# Swapping interface residues in a nanobody against a cupin domain

The starting design was a 118-residue nanobody modelled against a surface made mostly of β-strands. Its target was an (S)-ureidoglycine aminohydrolase cupin domain-containing protein from Synechococcales, possibly just one domain of it.

Target sequence: MIRVTANCPESVILALGARDWPVWACEVSVFPWHYDQRETCLLLEGDVTVTPDRGEPVRFSDGDLVEFPAGLSCTWEVHHPVRKHYQFG

Starting nanobody: EVQLVESGGGLVQPGGSLTLSCAASGSTFSSYNMAWYRQAPGKKRELVAGIFTNGKTLYMDSVKGRFTISRDNAKNSVYLQMNSLRAEDTAVYYCAALLIREGPLIYWGQGTLVTVSS

Folding the sequences together gives this model.
Amino acid sequence: MIRVTANCPESVILALGARDWPVWACEVSVFPWHYDQRETCLLLEGDVTVTPDRGEPVRFSDGDLVEFPAGLSCTWEVHHPVRKHYQFG
Amino acid sequence: EVQLVESGGGLVQPGGSLTLSCAASGSTFSSYNMAWYRQAPGKKRELVAGIFTNGKTLYMDSVKGRFTISRDNAKNSVYLQMNSLRAEDTAVYYCAALLIREGPLIYWGQGTLVTVSS
């Protein structure tokens, strides 16, 4: 359900307009999260493991494009501080 | 901008139960995802359970089936019912409020000590 495009090509980033999306940042931490809406994000910096309430952990880092499905409940474990562009819907 | 006060910690025997409470003041409580964390001696602070604004809950494997998180938005409170307590549950328990706007801001309570011992 979580979809990772590792080292997302610049052409895809530009086609999405992802660099124009708002930026979110987070220090090293562990926290619960729930997605009411689908989120697509482009990781600029970070090393993160997201563990769905039901499903396998997913790890992603700098340069990855990640899609989180609506309805997902999960635990975020931030190993290295995150900066990401993000968009809902 | 939100202040959190935990209560209900204490000494309990293995197999016993405790209810922790967390009272929030300041901002609108219903806008926060809420969570309980704990920190045992010599260990890092770890997530225990979360409850989201829509009422859905999430539990770490170590407490599933034994702990229940709940919230009462009318009383601006979140609770942790802890059953079948074990020595490894001994920790300082912290209430946390997570703001869901443009990134997580975590507001912490001061903590309440739970000791599980004979």

All structures and binding outcomes here were computed, and none was checked by experiment. Numbering runs sequentially along each chain rather than following an antibody scheme.

Target P32 sat at the centre of the site, surrounded by binder A35, L47, F52 and L98. In CDR2, N54 and K56 met target H34, while L58 lay against target S73 and C74. From the framework, Y37 hydrogen-bonded to the backbone of target V30, and K64 formed a salt bridge with target D53. CDR3 covered a largely aromatic patch of target W24, C26, F31 and W33. Every swap below was in the nanobody, and the starting design began as the current lead.

## 1. F52H + G103F

Binder F52 rested on target P32, W33 and H34, while G103 in CDR3 only grazed target W24. The variant was predicted to bind far more weakly and could not be placed reliably. Either the more polar ring at 52 or the added bulk at 103 could have been responsible.

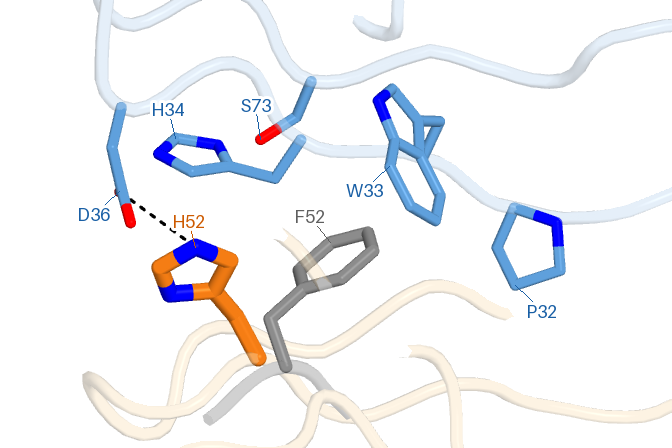
F52H, with the old side chain in gray, the new one in orange, and target residues including P32, W33 and H34 in blue. Only one of the repeated predictions is pictured each time, with dashes for its possible hydrogen bonds; the text goes by what most predictions agree on, which may be fewer bonds.

## 2. L58N

Binder L58, which leaned on target S73 and C74, became asparagine. Predicted affinity was much lower, and the binding mode was uncertain. Asparagine is close to leucine in size but polar, suggesting that a nonpolar contact mattered here.

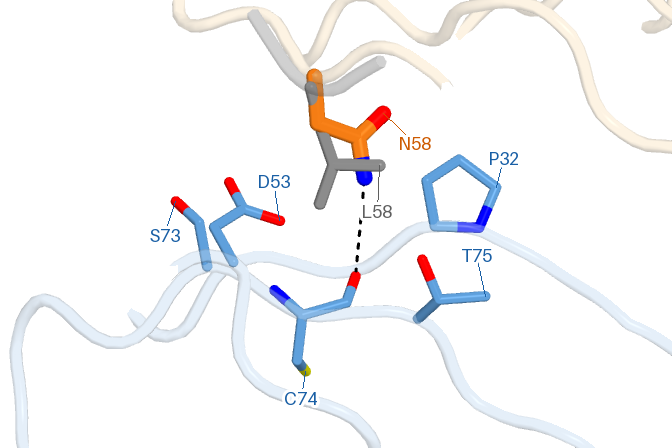
L58N beside target S73, C74 and T75.

## 3. L58M + G103M

Methionine replaced both L58, against target S73 and C74, and G103, at the edge of target W24. By the model, this variant was far less likely to bind. No dependable complex emerged. A flexible methionine may have filled leucine's place poorly, but the two swaps could not be judged separately.

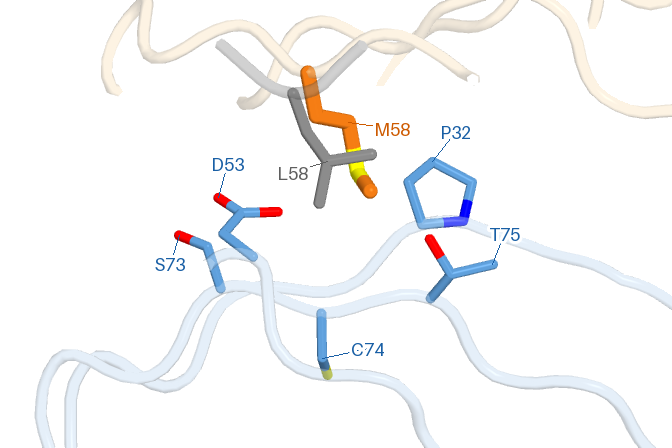
L58M with target P32, S73 and C74.

## 4. L58Y

The leucine facing target S73 and C74 became tyrosine. This was predicted to diminish binding sharply, leaving no trustworthy arrangement to inspect. The large ring may not have fitted a space that suited leucine.

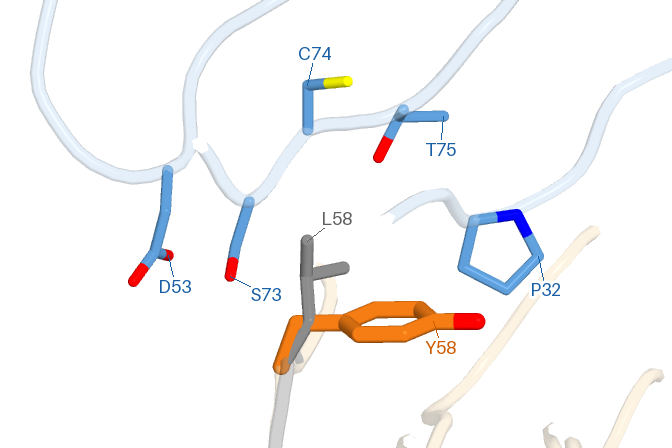
L58Y laid onto the earlier design's pose, near target S73 and C74.

## 5. F52T

Threonine replaced the binder ring that spanned target P32, W33 and H34. Predicted affinity fell steeply, and the nanobody's position was unresolved. A short side chain probably could not cover this stretch of strand as phenylalanine had.

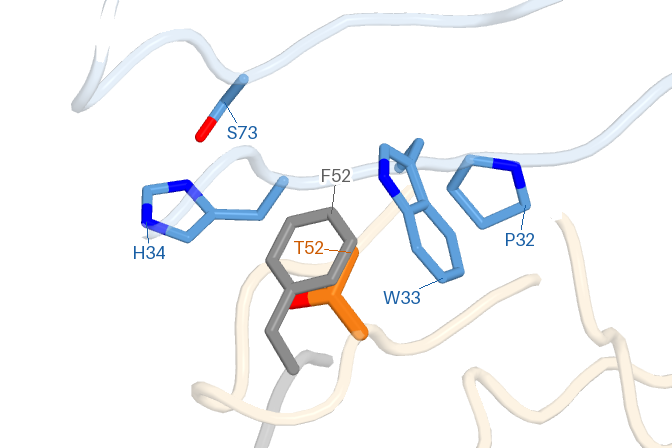
F52T facing target P32, W33 and H34.

## 6. L58Y + L98Y

Two binder leucines became tyrosine: L58, on target S73 and C74, and L98 in CDR3, on target P32. The variant was predicted to bind much more weakly, with no credible docking. L58Y had done that alone, so little could be learned about L98Y.

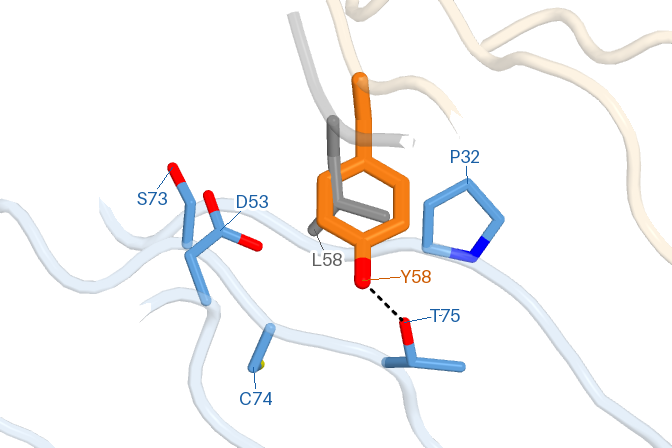
L58Y next to target S73, C74 and T75.

## 7. L98V

Binder L98, in contact with target P32, was shortened to valine. Predicted affinity was lower, though the drop was smaller than for the preceding variants. The placement was again uncertain. Valine kept the hydrophobic character but may have lacked the reach.

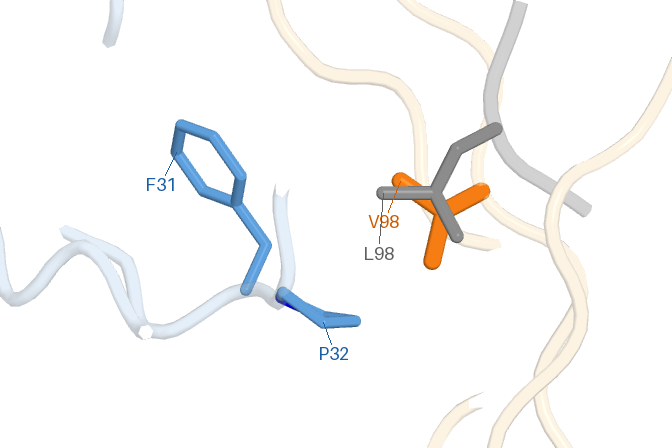
L98V near target F31 and P32.

## 8. L98D

Aspartate replaced the same leucine beside target P32. The model made this variant far less likely to bind and settled on no clear complex. Burying a charge against proline is costly, which could explain why aspartate fared worse than valine.

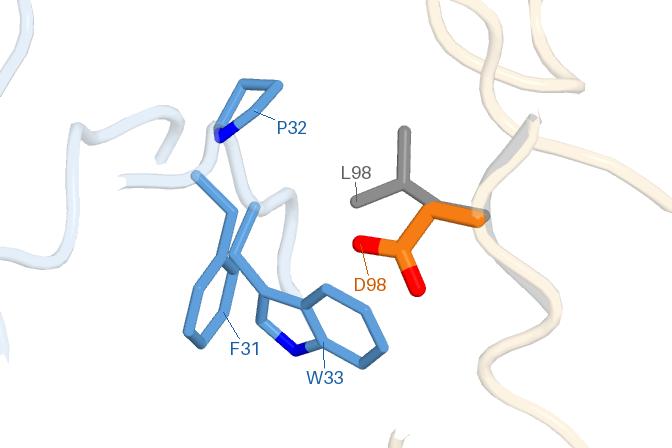
L98D laid onto the earlier design's pose, with target F31, P32 and W33.

## 9. F52N + G103F

Binder F52, over target P32, W33 and H34, became asparagine, and G103, just brushing target W24, became phenylalanine. Predicted binding was far weaker, with no reliable geometry. Loss of the ring at 52 was a plausible cause given F52T, although G103F was not tested alone.

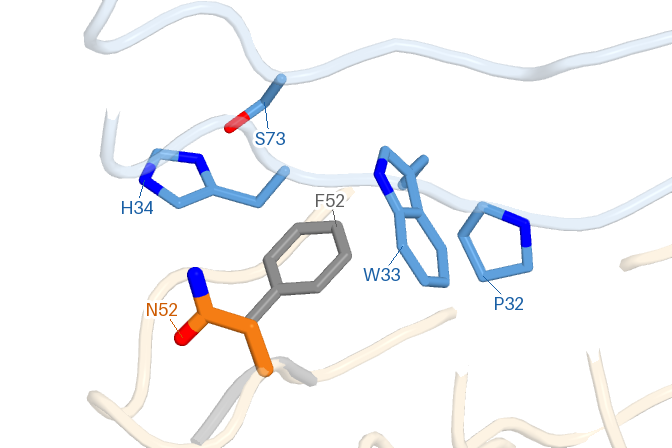
F52N laid onto the earlier design's pose, opposite target P32, W33 and H34.

## 10. F52V

Valine took the place of the phenylalanine lying along target P32, W33 and H34. The swap was predicted to diminish binding greatly, and the interface was undefined. Hydrophobicity alone seemed insufficient, so the broad, flat ring probably mattered.

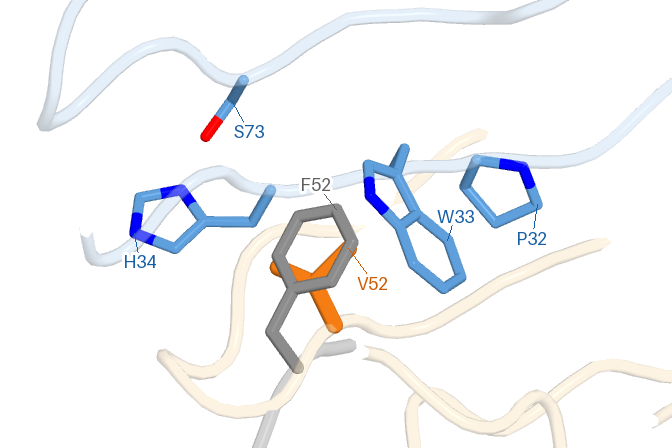
F52V alongside target P32, W33 and H34.

## 11. I100P

In CDR3, I100 sat against target W33 and was changed to proline. This variant was predicted to bind more tightly and became the current lead. P100 only skimmed target W33, so direct contact did not explain the gain. Proline restricts the backbone and may have favored a useful loop shape.

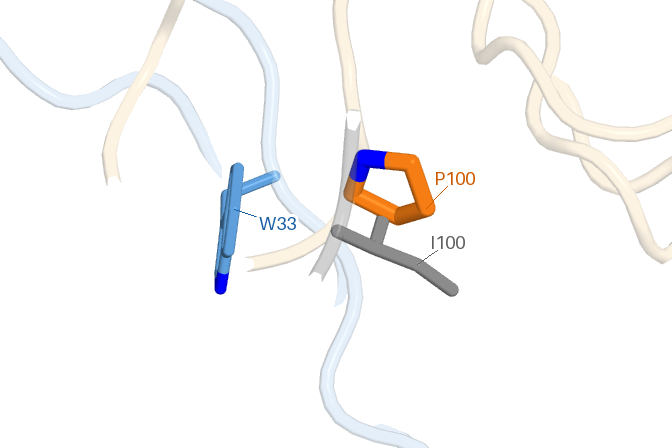
I100P beside target W33.

## 12. L58N

With I100P carried forward, asparagine again replaced the leucine on target S73 and C74. Predicted affinity was far below that of the current lead, and no convincing complex formed. The altered CDR3 apparently could not compensate for a polar residue here.

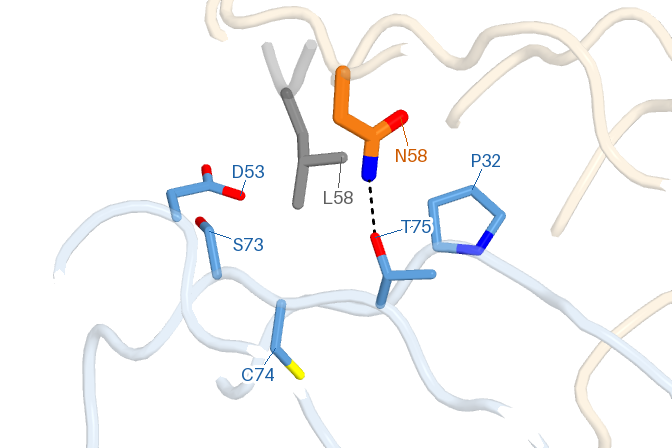
L58N among target P32, S73 and C74.

## 13. P100W + P104F

Two CDR3 prolines became aromatic: P100, lightly touching target W33, and P104, resting on target W24, C26 and F31. The variant was predicted to bind far more weakly.

Yet W100 contacted target W24, W33 and Y86. F104 kept its predecessor's partners, added target W33 and formed a backbone hydrogen bond with target A25. Binder L98, whose contact had loosened in the current lead, closed onto target P32 again. These contacts did not explain the loss, though removing the proline at 100 may have cost the loop its preferred shape.

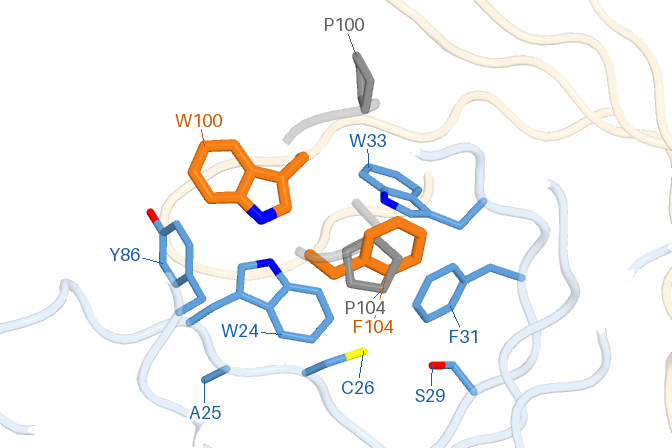
P104F and P100W with target W24, C26, F31, W33 and Y86.

## 14. L98Y + L99I

In the current lead, L98 made only glancing contact with target F31 and P32, as did L99 with target W33. After both swaps, binding was much less likely by the model, and the orientation was uncertain. Tyrosine may have crowded target P32, or the β-branched isoleucine may have disturbed the loop.

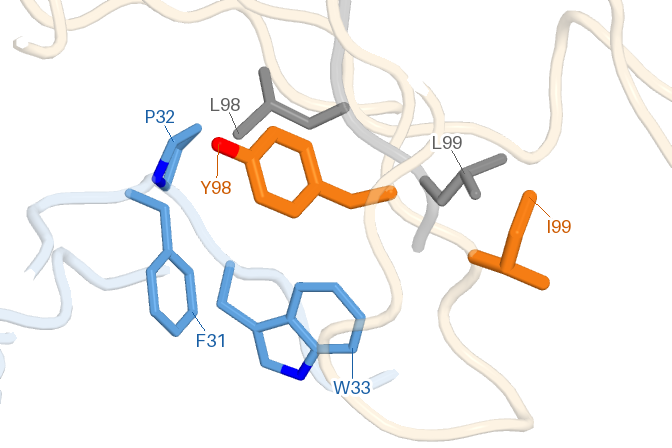
L98Y and L99I near target F31, P32 and W33.

## 15. A35L + F52M

A35 in CDR1 just reached target P32, and F52 covered target P32, W33 and H34. Replacing them with leucine and methionine gave a much lower predicted affinity and no dependable placement. The result fitted a need for the ring at 52, though extra bulk at 35 could also have contributed.

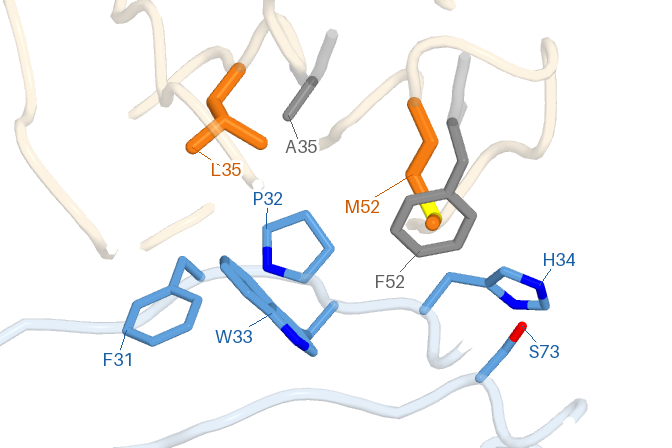
F52M and A35L around target P32, W33 and H34.

## 16. G103Y + P104F

Binder G103 scarcely met target W24, while P104 lay on target W24, C26 and F31. Together, the swaps were predicted to boost binding, and both joined I100P in the current lead.

Y103 rested against target A25 and hydrogen-bonded to target E27. F104 contacted target W24, C26, F31 and W33, and its backbone hydrogen-bonded to that of target A25. Binder L98 and P100 also settled against target P32 and W33, respectively. A phenyl ring plausibly suited the aromatic patch, and tyrosine its polar rim, but neither swap was isolated. Since variant 13 also contained P104F, the difference lay in keeping P100, adding Y103, or both.

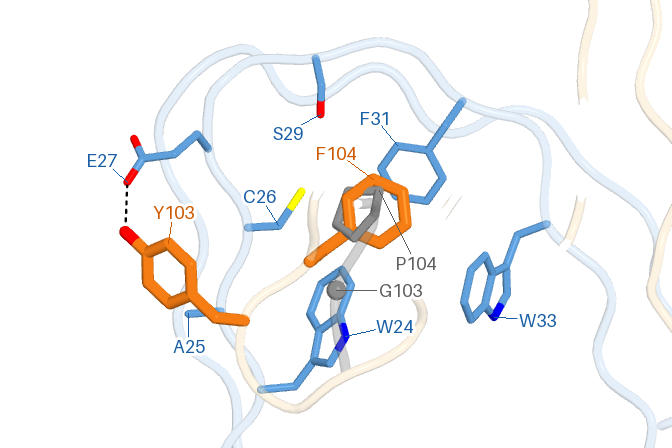
P104F and G103Y with target W24, A25, C26, E27, F31 and W33.

## 17. E102R

Binder E102, whose backbone hydrogen-bonded to that of target A25, became arginine. Predicted affinity was higher, making this the current lead. R102 kept the same backbone bond and P100 eased away from target W33, so the contacts offered no clear explanation. Reversing the charge may have suited a target that is acidic overall, though no salt bridge appeared for R102.

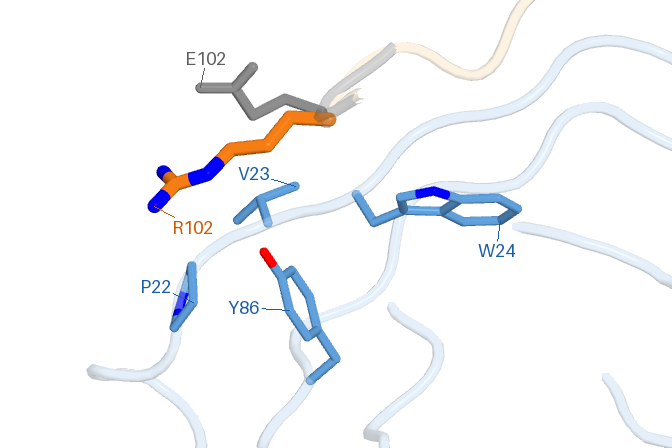
E102R near target P22, V23, W24 and Y86.

## 18. R102E + F104P

Two binder positions reverted to their starting residues. R102 and F104 had both made backbone bonds to target A25, and F104 had covered target W24, C26, F31 and W33. The variant was predicted to bind much more weakly.

E102 had no consistent partner, and P104 retained only target C26. The hydrogen bonds from Y103 to target E27 and from N54 to target D36 disappeared, as did the contact of L98 with target P32. R102E alone would simply have restored variant 16, so the size of the drop suggested that F104 helped anchor the loop.

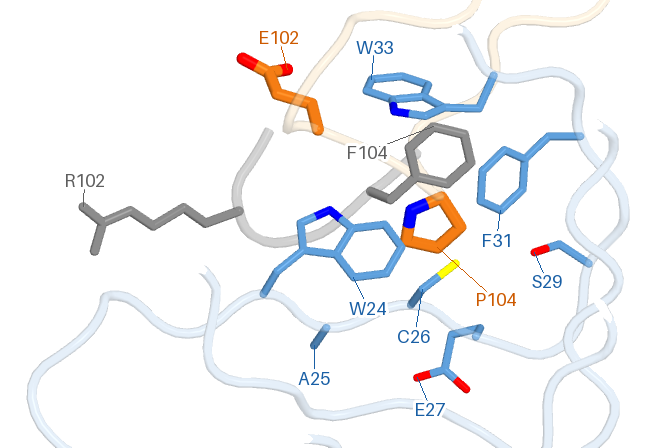
F104P and R102E beside target W24, A25, C26, F31 and W33.

## 19. P100V

Valine replaced binder P100, which was only in marginal contact with target W33. By the model, the variant was less likely to bind. V100 sat more snugly on target W33, but R101 lost a backbone hydrogen bond to target W24, and Y103 lost its hold on target E27. As with the original isoleucine, closer local contact seemed to be worth less than proline's constraint on the loop.

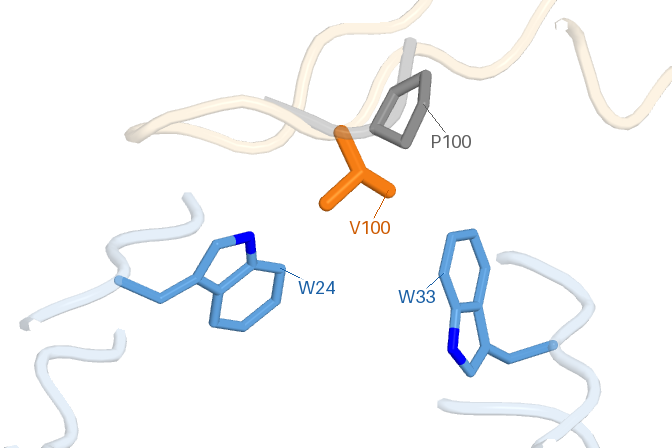
P100V with target W24 and W33.

## The final design and what the target wants

The best design was variant 17, carrying I100P + E102R + G103Y + P104F. It was predicted to bind far more tightly than the start, and its interface was modelled with confidence.

Final nanobody: EVQLVESGGGLVQPGGSLTLSCAASGSTFSSYNMAWYRQAPGKKRELVAGIFTNGKTLYMDSVKGRFTISRDNAKNSVYLQMNSLRAEDTAVYYCAALLPRRYFLIYWGQGTLVTVSS

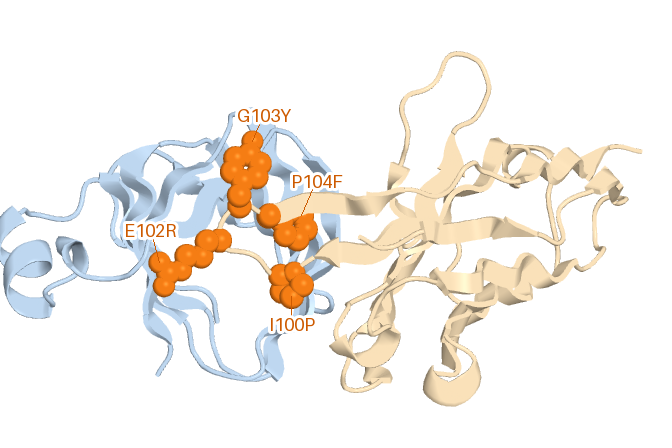
The whole final complex, with the target in pale blue, the binder in pale orange, and side chains that differ from the start as orange spheres.

The predictions favored keeping the binder's nonpolar core: phenylalanine at 52 across target P32 to H34, leucine at 58 against target S73 and C74, and leucine at 98 beside target P32. Binder Y37, L47, N54, K56 and K64 kept their contacts in the final design, but were never varied.

The predicted gains all came in CDR3. The model favored proline at 100, probably for loop shape, and arginine over glutamate at 102. It also favored tyrosine at 103 paired with phenylalanine at 104, reaching target E27 and the aromatic patch while the loop hydrogen-bonded along target W24 and A25.

The predictions argued against small side chains at 52, asparagine or tyrosine at 58, a shorter or acidic residue at 98, and giving up proline at 100 merely for more contact with target W33.